User: The target is ferredoxin from Marispirochaeta: MRVTINKQQCVGCGLCEELLPEVFIMQNQKSRVKQEGLKKADKYEVLTIAEDCPAEAIIVSENADDES

The starting antibody Fv, numbered sequentially along each chain, is: VH: QVQLQESGPGLVEPSGTLSLTCAVSGGPMLPHHLWTWVRQTPGTGLEWIGEISYDGSTNYNPSLKSRVTISVDKSKNQFSLKLSSVIAADTAAYYCARRIGYYNTLMYWGQGTLVTVSS VL: DIQMTQSPSSLSASVGDRVSITCRASQNINSNINWYQQKPGKAPKLLINALGIRRSGVPSRVSGSGSGTDFTLTISSLQSEDFATYYCQQAYSLPLTFGQGTKVEIK

The two are predicted to dock like this:
């Protein structure tokens, strides 16, 4: 799972950090992804946080991990 | 992505109880989610019925509060609506939806189900 | 309860027309308004949220404006997929309340 932030769309609401601080941190009023936290995160929880972003600034791609 | 699907009887007799279930799939129920019922008639348009949080706290439209019960079953990933003492004016399409407690925006909706109150 | 008065109730327009739909709140709601599109047999679909943000997949020809009590949804050049019913919804306080809708029909 790859997660990126569209910083131009991000409105700095802080919801992602509040809900999942292991994966998201606010820096300079924009969300950033903590890659080490993302590796340990529950993927359905991350997807749900992305769905809940009011600016839709959290971009999740389903590129393959090694899932075999 | 979260998906919501309403189910329940499409026909209810006057003075009976309308009972619907919304099945939630494609994602978990989380504490910041508010699970919502909205109905729609040609005459009254869209009307917010109420909502329930993960922990069972509810908010109901004051116009319906005496007749409405919303409940959540976390083990089944479902929430439900009961509307008692129904009348013809309760005939509507009923939608379930998900919002977050931070914003009053209904981003995800079910497909809706028609319930008719008729003798 | 905050009442939302939406106008017009219906309009007829042609592809390429500019249309405007207005919504008036019974009290100041700042900018807390959502706009939805609904096609027959479908649930309402969010177009623009209360932060003024257009949902993904909503074309740039659809825009919202206004604050306080008077709000407008504008479609700058109508396309065939825009013939639908549009609703405003105040996001300021519970109970959530909707305008009565505006049906946009082909002329």
């Amino acid at each position: 799972m790859r997660v990126t932030i569209n910083k131009q769309q991000c409105v700095g609401c802080g919801l992602c950090e509040e809900l999942l601080p292991e994966v998201f941190i606010m820096q300079n009023q924009k969300s950033r992804v903590k890659q080490e936290g993302l590796k340990k995160a529950d993927k359905y929880e991350v997807l749900t946080i992305a769905e809940d972003c009011p600016a839709e600034a959290i971009i999740v791609s389903e590129n393959a991990d090694d899932e075999s | 992505q979260v998906q919501l699907q309403e189910s329940g009887p499409g026909l209810v007799e006057p003075s009976g109880t309308l009972s619907l279930t919304c099945a939630v799939s494609g994602g978990p129920m989380l504490p910041h989610h508010l699970w919502t019922w909205v109905r729609q008639t040609p005459g009254t348009g869209l009307e917010w019925i109420g909502e329930i949080s993960y922990d069972g706290s509810t908010n109901y439209n004051p116009s319906l509060k005496s007749r409405v019960t919303i409940s959540v079953d976390k083990s089944k990933n479902q929430f439900s609506l009961k509307l008692s003492s129904v009348i013809a004016a309760d005939t509507a399409a009923y939608y379930c939806a998900r919002r977050i407690g931070y914003y009053n925006t209904l981003m995800y909706w079910g497909q809706g189900t028609l319930v008719t109150v008729s003798s | 309860d905050i009442q939302m008065t939406q106008s017009p109730s219906s309009l007829s327009a042609s592809v390429g027309d500019r249309v405007s739909i207005t919504c008036r709140a019974s009290q100041n709601i700042n900018s807390n308004i959502n706009w939805y599109q609904q096609k027959p047999g479908k649930a309402p679909k969010l177009l623009i949220n209360a932060l003024g943000i257009r949902r993904s997949g909503v074309p740039s020809r659809v825009s919202g404006s206004g604050s306080g009590t008077d709000f407008t949804l504008t479609i700058s050049s109508l396309q065939s997929e825009d013939f639908a019913t549009y609703y405003c919804q105040q996001a300021y306080s519970l109970p959530l309340t909707f305008g009565q809708g505006t049906k946009v029909e082909i002329k």

Reply: All structures and outcomes here are computed predictions, with no measurements behind them.

User: What does heavy-chain P28E/L30T/Y103S do?

Reply: The original residues rest against target Y44, T48 and P54, respectively. The candidate ranks lower than the start. No reliable pose emerges, so contacts cannot explain the result or single out a substitution.

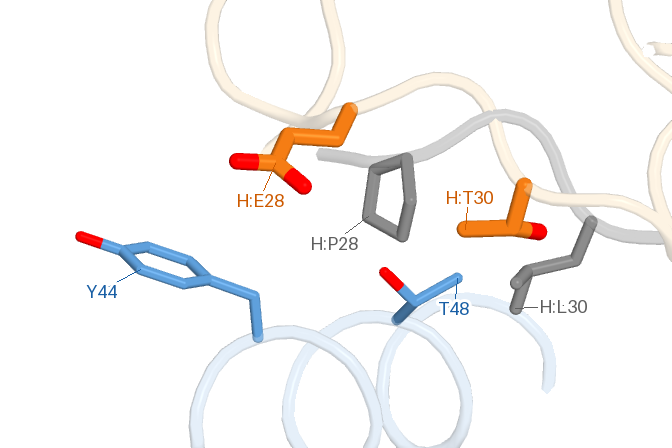
Heavy-chain P28E/L30T near target Y44 and T48, with old side chains gray, new ones orange and target residues blue. Dashes in these pictures mark polar contacts in a single prediction; some don't hold up in repeat predictions, and the text doesn't count them.

User: And heavy-chain G101Y/Y102R?

Reply: G101 has no stable contact, while Y102 lies against target L15. The pair is predicted to be advantageous and becomes the working design. Y101 hydrogen-bonds to target E18. R102 keeps the L15 contact, forms a salt bridge with E18 and hydrogen-bonds to the C13 backbone. Engaging the acidic E18 probably helps.

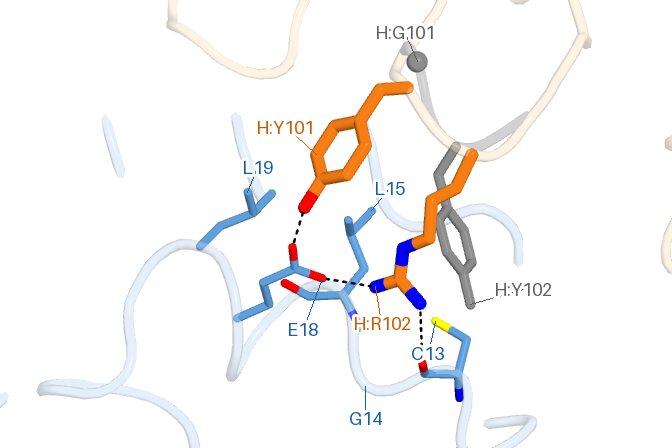
Heavy-chain G101Y/Y102R with target C13, L15 and E18.

User: How does light-chain L51M/S56R fare?

Reply: L51 touches target P54, and S56 hydrogen-bonds through its backbone to target E56. The change is predicted to be tolerated, ranking about level, and is not kept. M51 also reaches target V11 and R56 adds a salt bridge to E56, but heavy-chain Q1 loses its backbone bond to target E51.

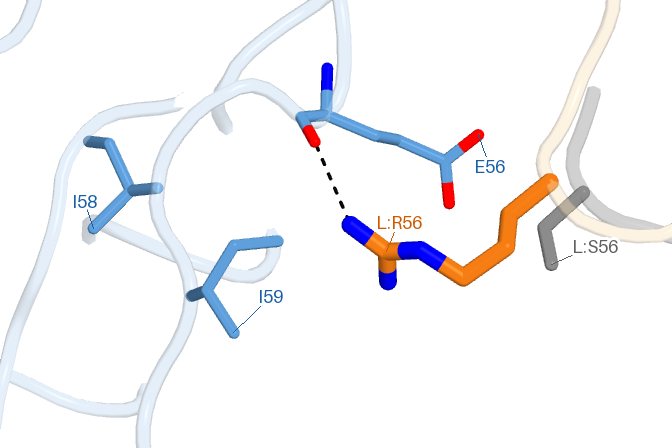
Light-chain S56R with target E56, I58 and I59.

User: What about heavy-chain R102Y with light-chain I53F?

Reply: R102 engages target C13, L15 and E18, while I53 sits against target A55. This candidate ranks lower. Y102 still contacts L15 and E18 but gives up the salt bridge and the C13 bond, and light-chain R55 stops packing against target E56. These losses may outweigh F53 reaching target V11 and heavy-chain Y103 bonding to the target D52 backbone.

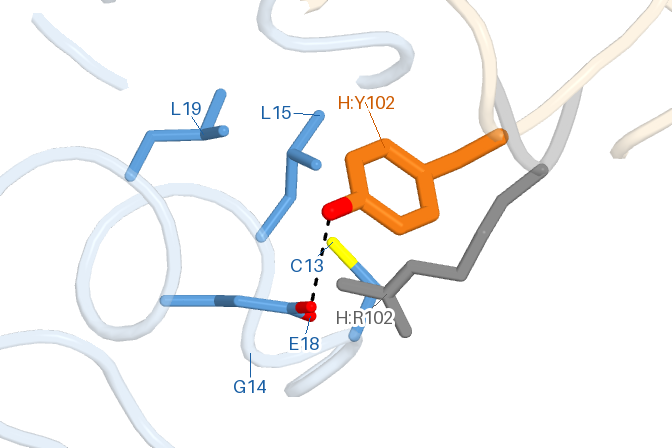
Heavy-chain R102Y beside target C13, L15 and E18.

User: And heavy-chain L30Y with light-chain I53L?

Reply: L30 leans on target T48, and I53 on target A55. The combination ranks higher, and both substitutions join the working design. Y30 covers target E45 and T48 and hydrogen-bonds to the E45 backbone, while L53 spans target V11 and A55. Broader packing at either site could be responsible.

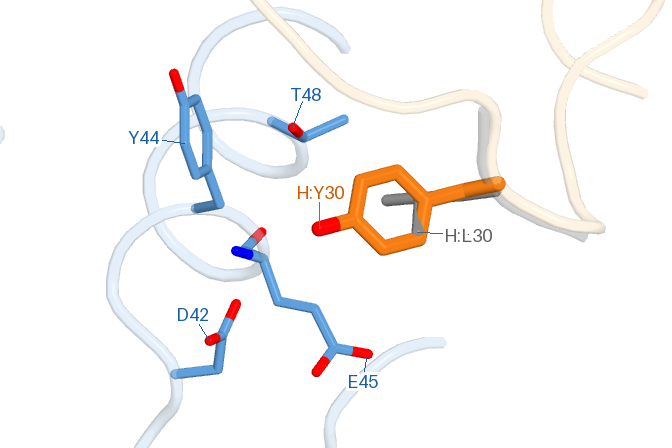
Heavy-chain L30Y with target D42, Y44, E45 and T48.

User: What happens with heavy-chain M107A?

Reply: M107 only grazes target E51, D52 and C53. Alanine is predicted to be advantageous and is carried forward. It has no lasting target contact, so the interface offers no direct explanation, though a smaller side chain might let CDR-H3 settle more easily.

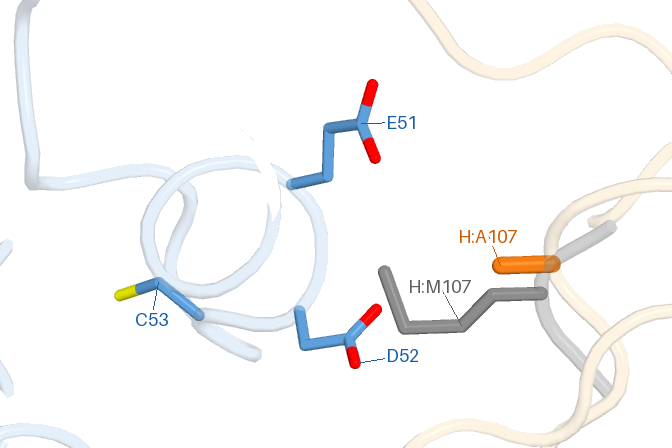
Heavy-chain M107A near target E51, D52 and C53.

User: How about heavy-chain Y30K/I100R?

Reply: In the current working design, Y30 lies along target Y44, E45 and T48, hydrogen-bonding to D42 and the E45 backbone. I100 touches target D52. The pair is predicted to be severely damaging. K30 scarcely meets T48, while R100 bonds to the D52 backbone and reaches target P54. Heavy-chain Y108 loses its bond to target E51, and light-chain contacts with target E56 thin out. Either the missing ring or the bulkier arginine could be at fault.

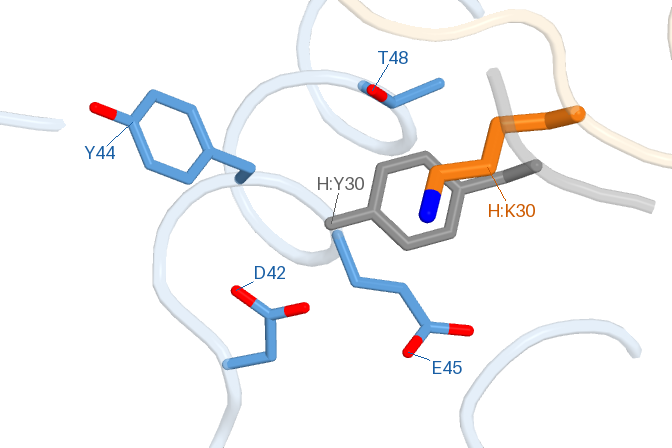
Heavy-chain Y30K with target D42, Y44, E45 and T48.

User: And light-chain N49W/S56N?

Reply: N49 hydrogen-bonds to the target P54 backbone, and S56 to target E56. The candidate ranks far lower. W49 keeps the bond and covers target V11, P54 and A55, while N56 adds a bond to target Q9. However, light-chain L51 and L53 lose their packing, suggesting that tryptophan crowds its neighbors off this small nonpolar patch.

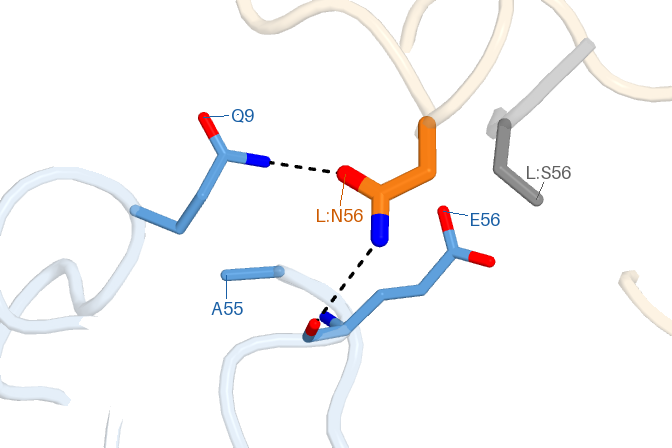
Light-chain S56N with target Q9, A55 and E56.

User: What if light-chain S56N comes with heavy-chain Y30N?

Reply: S56 bonds to target E56, and Y30 contacts target D42, Y44, E45 and T48. Together the substitutions are predicted to be damaging. N56 again reaches target Q9, but N30 merely brushes T48. Lost aromatic packing is a plausible cause, although neither substitution is isolated.

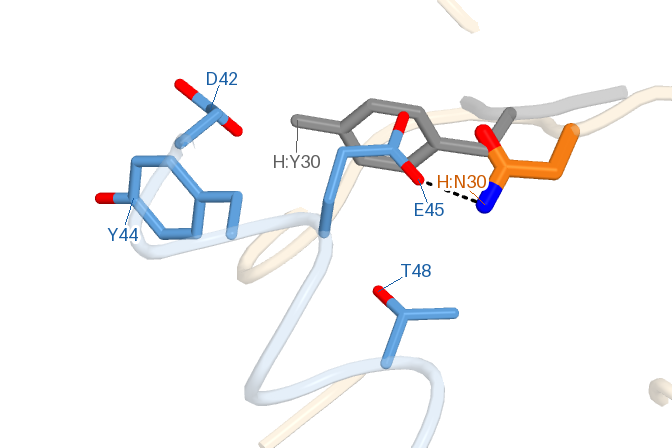
Heavy-chain Y30N near target D42, Y44, E45 and T48.

User: What does heavy-chain R102I do?

Reply: R102 pairs with target E18, bonds to the C13 backbone and touches L15. Isoleucine ranks lower. Only the L15 packing survives, which suggests that arginine's charge and hydrogen bonding matter here.

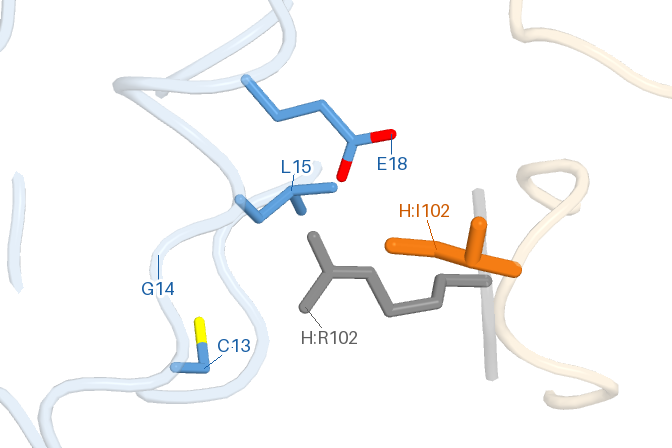
Heavy-chain R102I with target C13, L15 and E18.

User: And light-chain R54Q?

Reply: R54 makes only glancing contact with target E56. The ranking is essentially unchanged, so the working design stays as it is. Glutamine is just as peripheral, and the charge here appears dispensable.

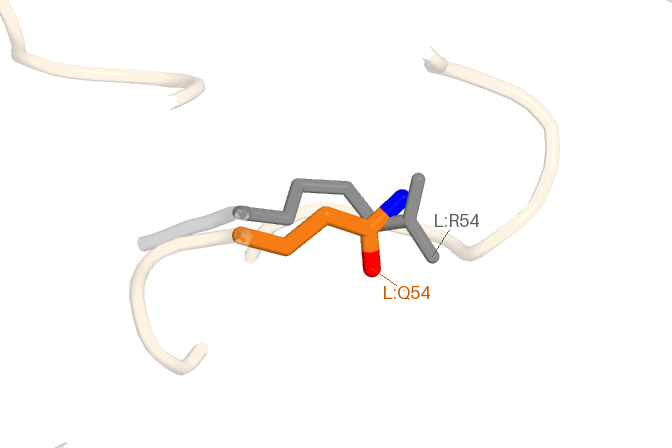
Light-chain R54Q, with no target residue close enough to be drawn.

User: How does heavy-chain Y30L fare?

Reply: Y30 meets target D42, Y44, E45 and T48. Restoring leucine is predicted to be damaging. It touches only T48, and this lone substitution supports the idea that tyrosine's broad ring and hydrogen bonds suit the site.

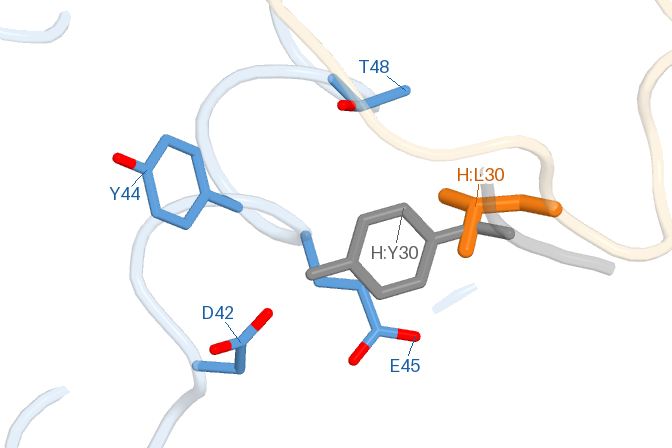
Heavy-chain Y30L beside target D42, Y44, E45 and T48.

User: What about heavy-chain S57I with light-chain R54Q/S56R?

Reply: S57 has no regular target partner, R54 skims target E56, and S56 hydrogen-bonds to it. The set is predicted to be tolerated, without a gain, and is not adopted. I57 and Q54 add no contacts. R56 forms a salt bridge with E56, which again does not guarantee a higher rank.

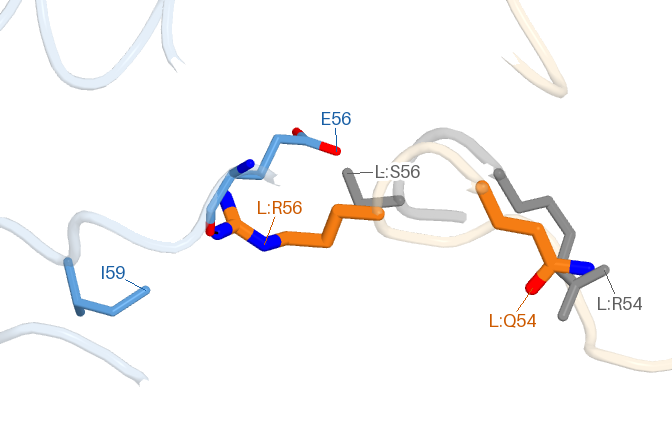
Light-chain R54Q/S56R with target E56 and I59.

User: And heavy-chain H33Y?

Reply: In the working design, H33 touches and hydrogen-bonds to target T48. Tyrosine ranks much lower. It packs against T48 and bonds to target D52, and heavy-chain G27 gains a backbone bond to target Y44. Yet heavy-chain V2 loses its packing with target E51, and light-chain S56 loses a bond to target E56. The larger ring may shift the whole pose.

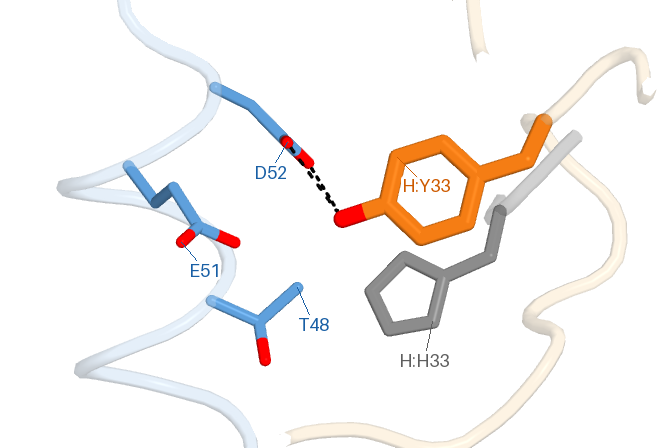
Heavy-chain H33Y with target T48, E51 and D52.

User: What about heavy-chain L106P with light-chain R54Q/S56R?

Reply: L106 makes no consistent target contact, while R54 brushes target E56 and S56 bonds to it. This candidate ranks higher and becomes the working design. R56 gains packing, a backbone bond and a salt bridge with E56; Q54 and P106 add no contacts. Since the same light-chain pair is neutral alongside heavy-chain S57I, proline may help by shaping CDR-H3, but it is never assessed alone.

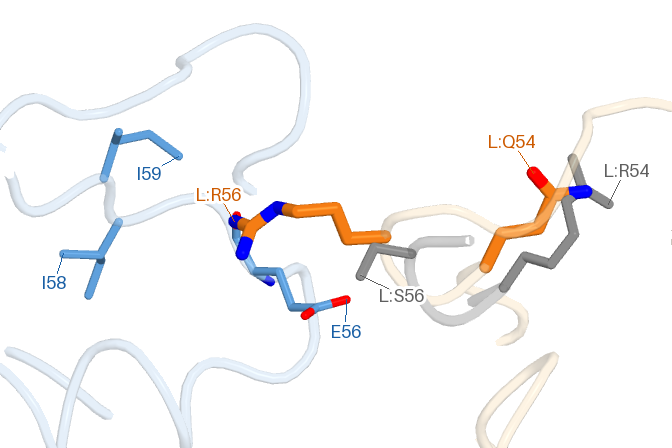
Light-chain R54Q/S56R with target E56, I58 and I59.

User: Which design ranks highest overall?

Reply: It carries heavy-chain L30Y/G101Y/Y102R/L106P/M107A and light-chain I53L/R54Q/S56R, and ranks far above the start with a confidently predicted interface: VH: QVQLQESGPGLVEPSGTLSLTCAVSGGPMYPHHLWTWVRQTPGTGLEWIGEISYDGSTNYNPSLKSRVTISVDKSKNQFSLKLSSVIAADTAAYYCARRIYRYNTPAYWGQGTLVTVSS VL: DIQMTQSPSSLSASVGDRVSITCRASQNINSNINWYQQKPGKAPKLLINALGLQRRGVPSRVSGSGSGTDFTLTISSLQSEDFATYYCQQAYSLPLTFGQGTKVEIK

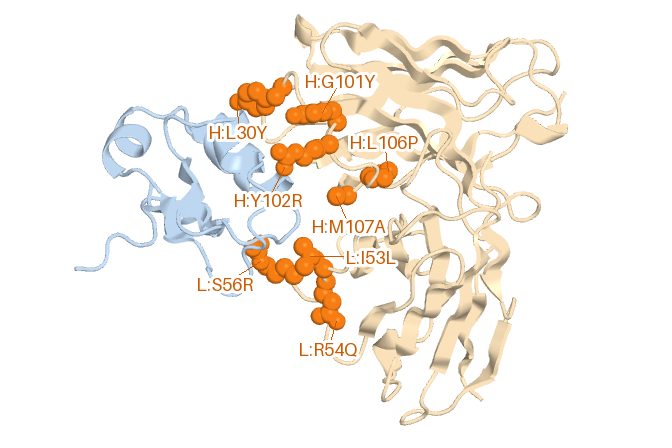
The whole final complex, with the target pale blue, the binder pale orange and side chains that differ from the start as orange spheres.

User: What does this target want from a binder?

Reply: The predictions favor arginines facing its acidic residues: heavy-chain R102 at E18, heavy-chain R98 at E51 and D52, and light-chain R55 at E56. Light-chain R56 also fits there, though its own benefit is uncertain.

On the heavy chain, they favor tyrosine at 30 against target E45 and T48, and histidine over tyrosine at 33. In the final model, H32 and H33 hydrogen-bond to target D52, Y101 to E18, and V2 and Y108 to E51. The loop favors a small residue at 107, and possibly proline at 106. For the target's V11, P54 and A55 patch, the predictions favor medium-sized nonpolar side chains such as light-chain L51 and L53, beside a compact N49.

They argue against heavy-chain H33Y, against replacing heavy-chain Y30 with nonaromatic residues, and against removing the charge of heavy-chain R102. Heavy-chain I100R and light-chain N49W are also suspect, though seen only in combinations. Both gain local contacts while established ones disappear elsewhere.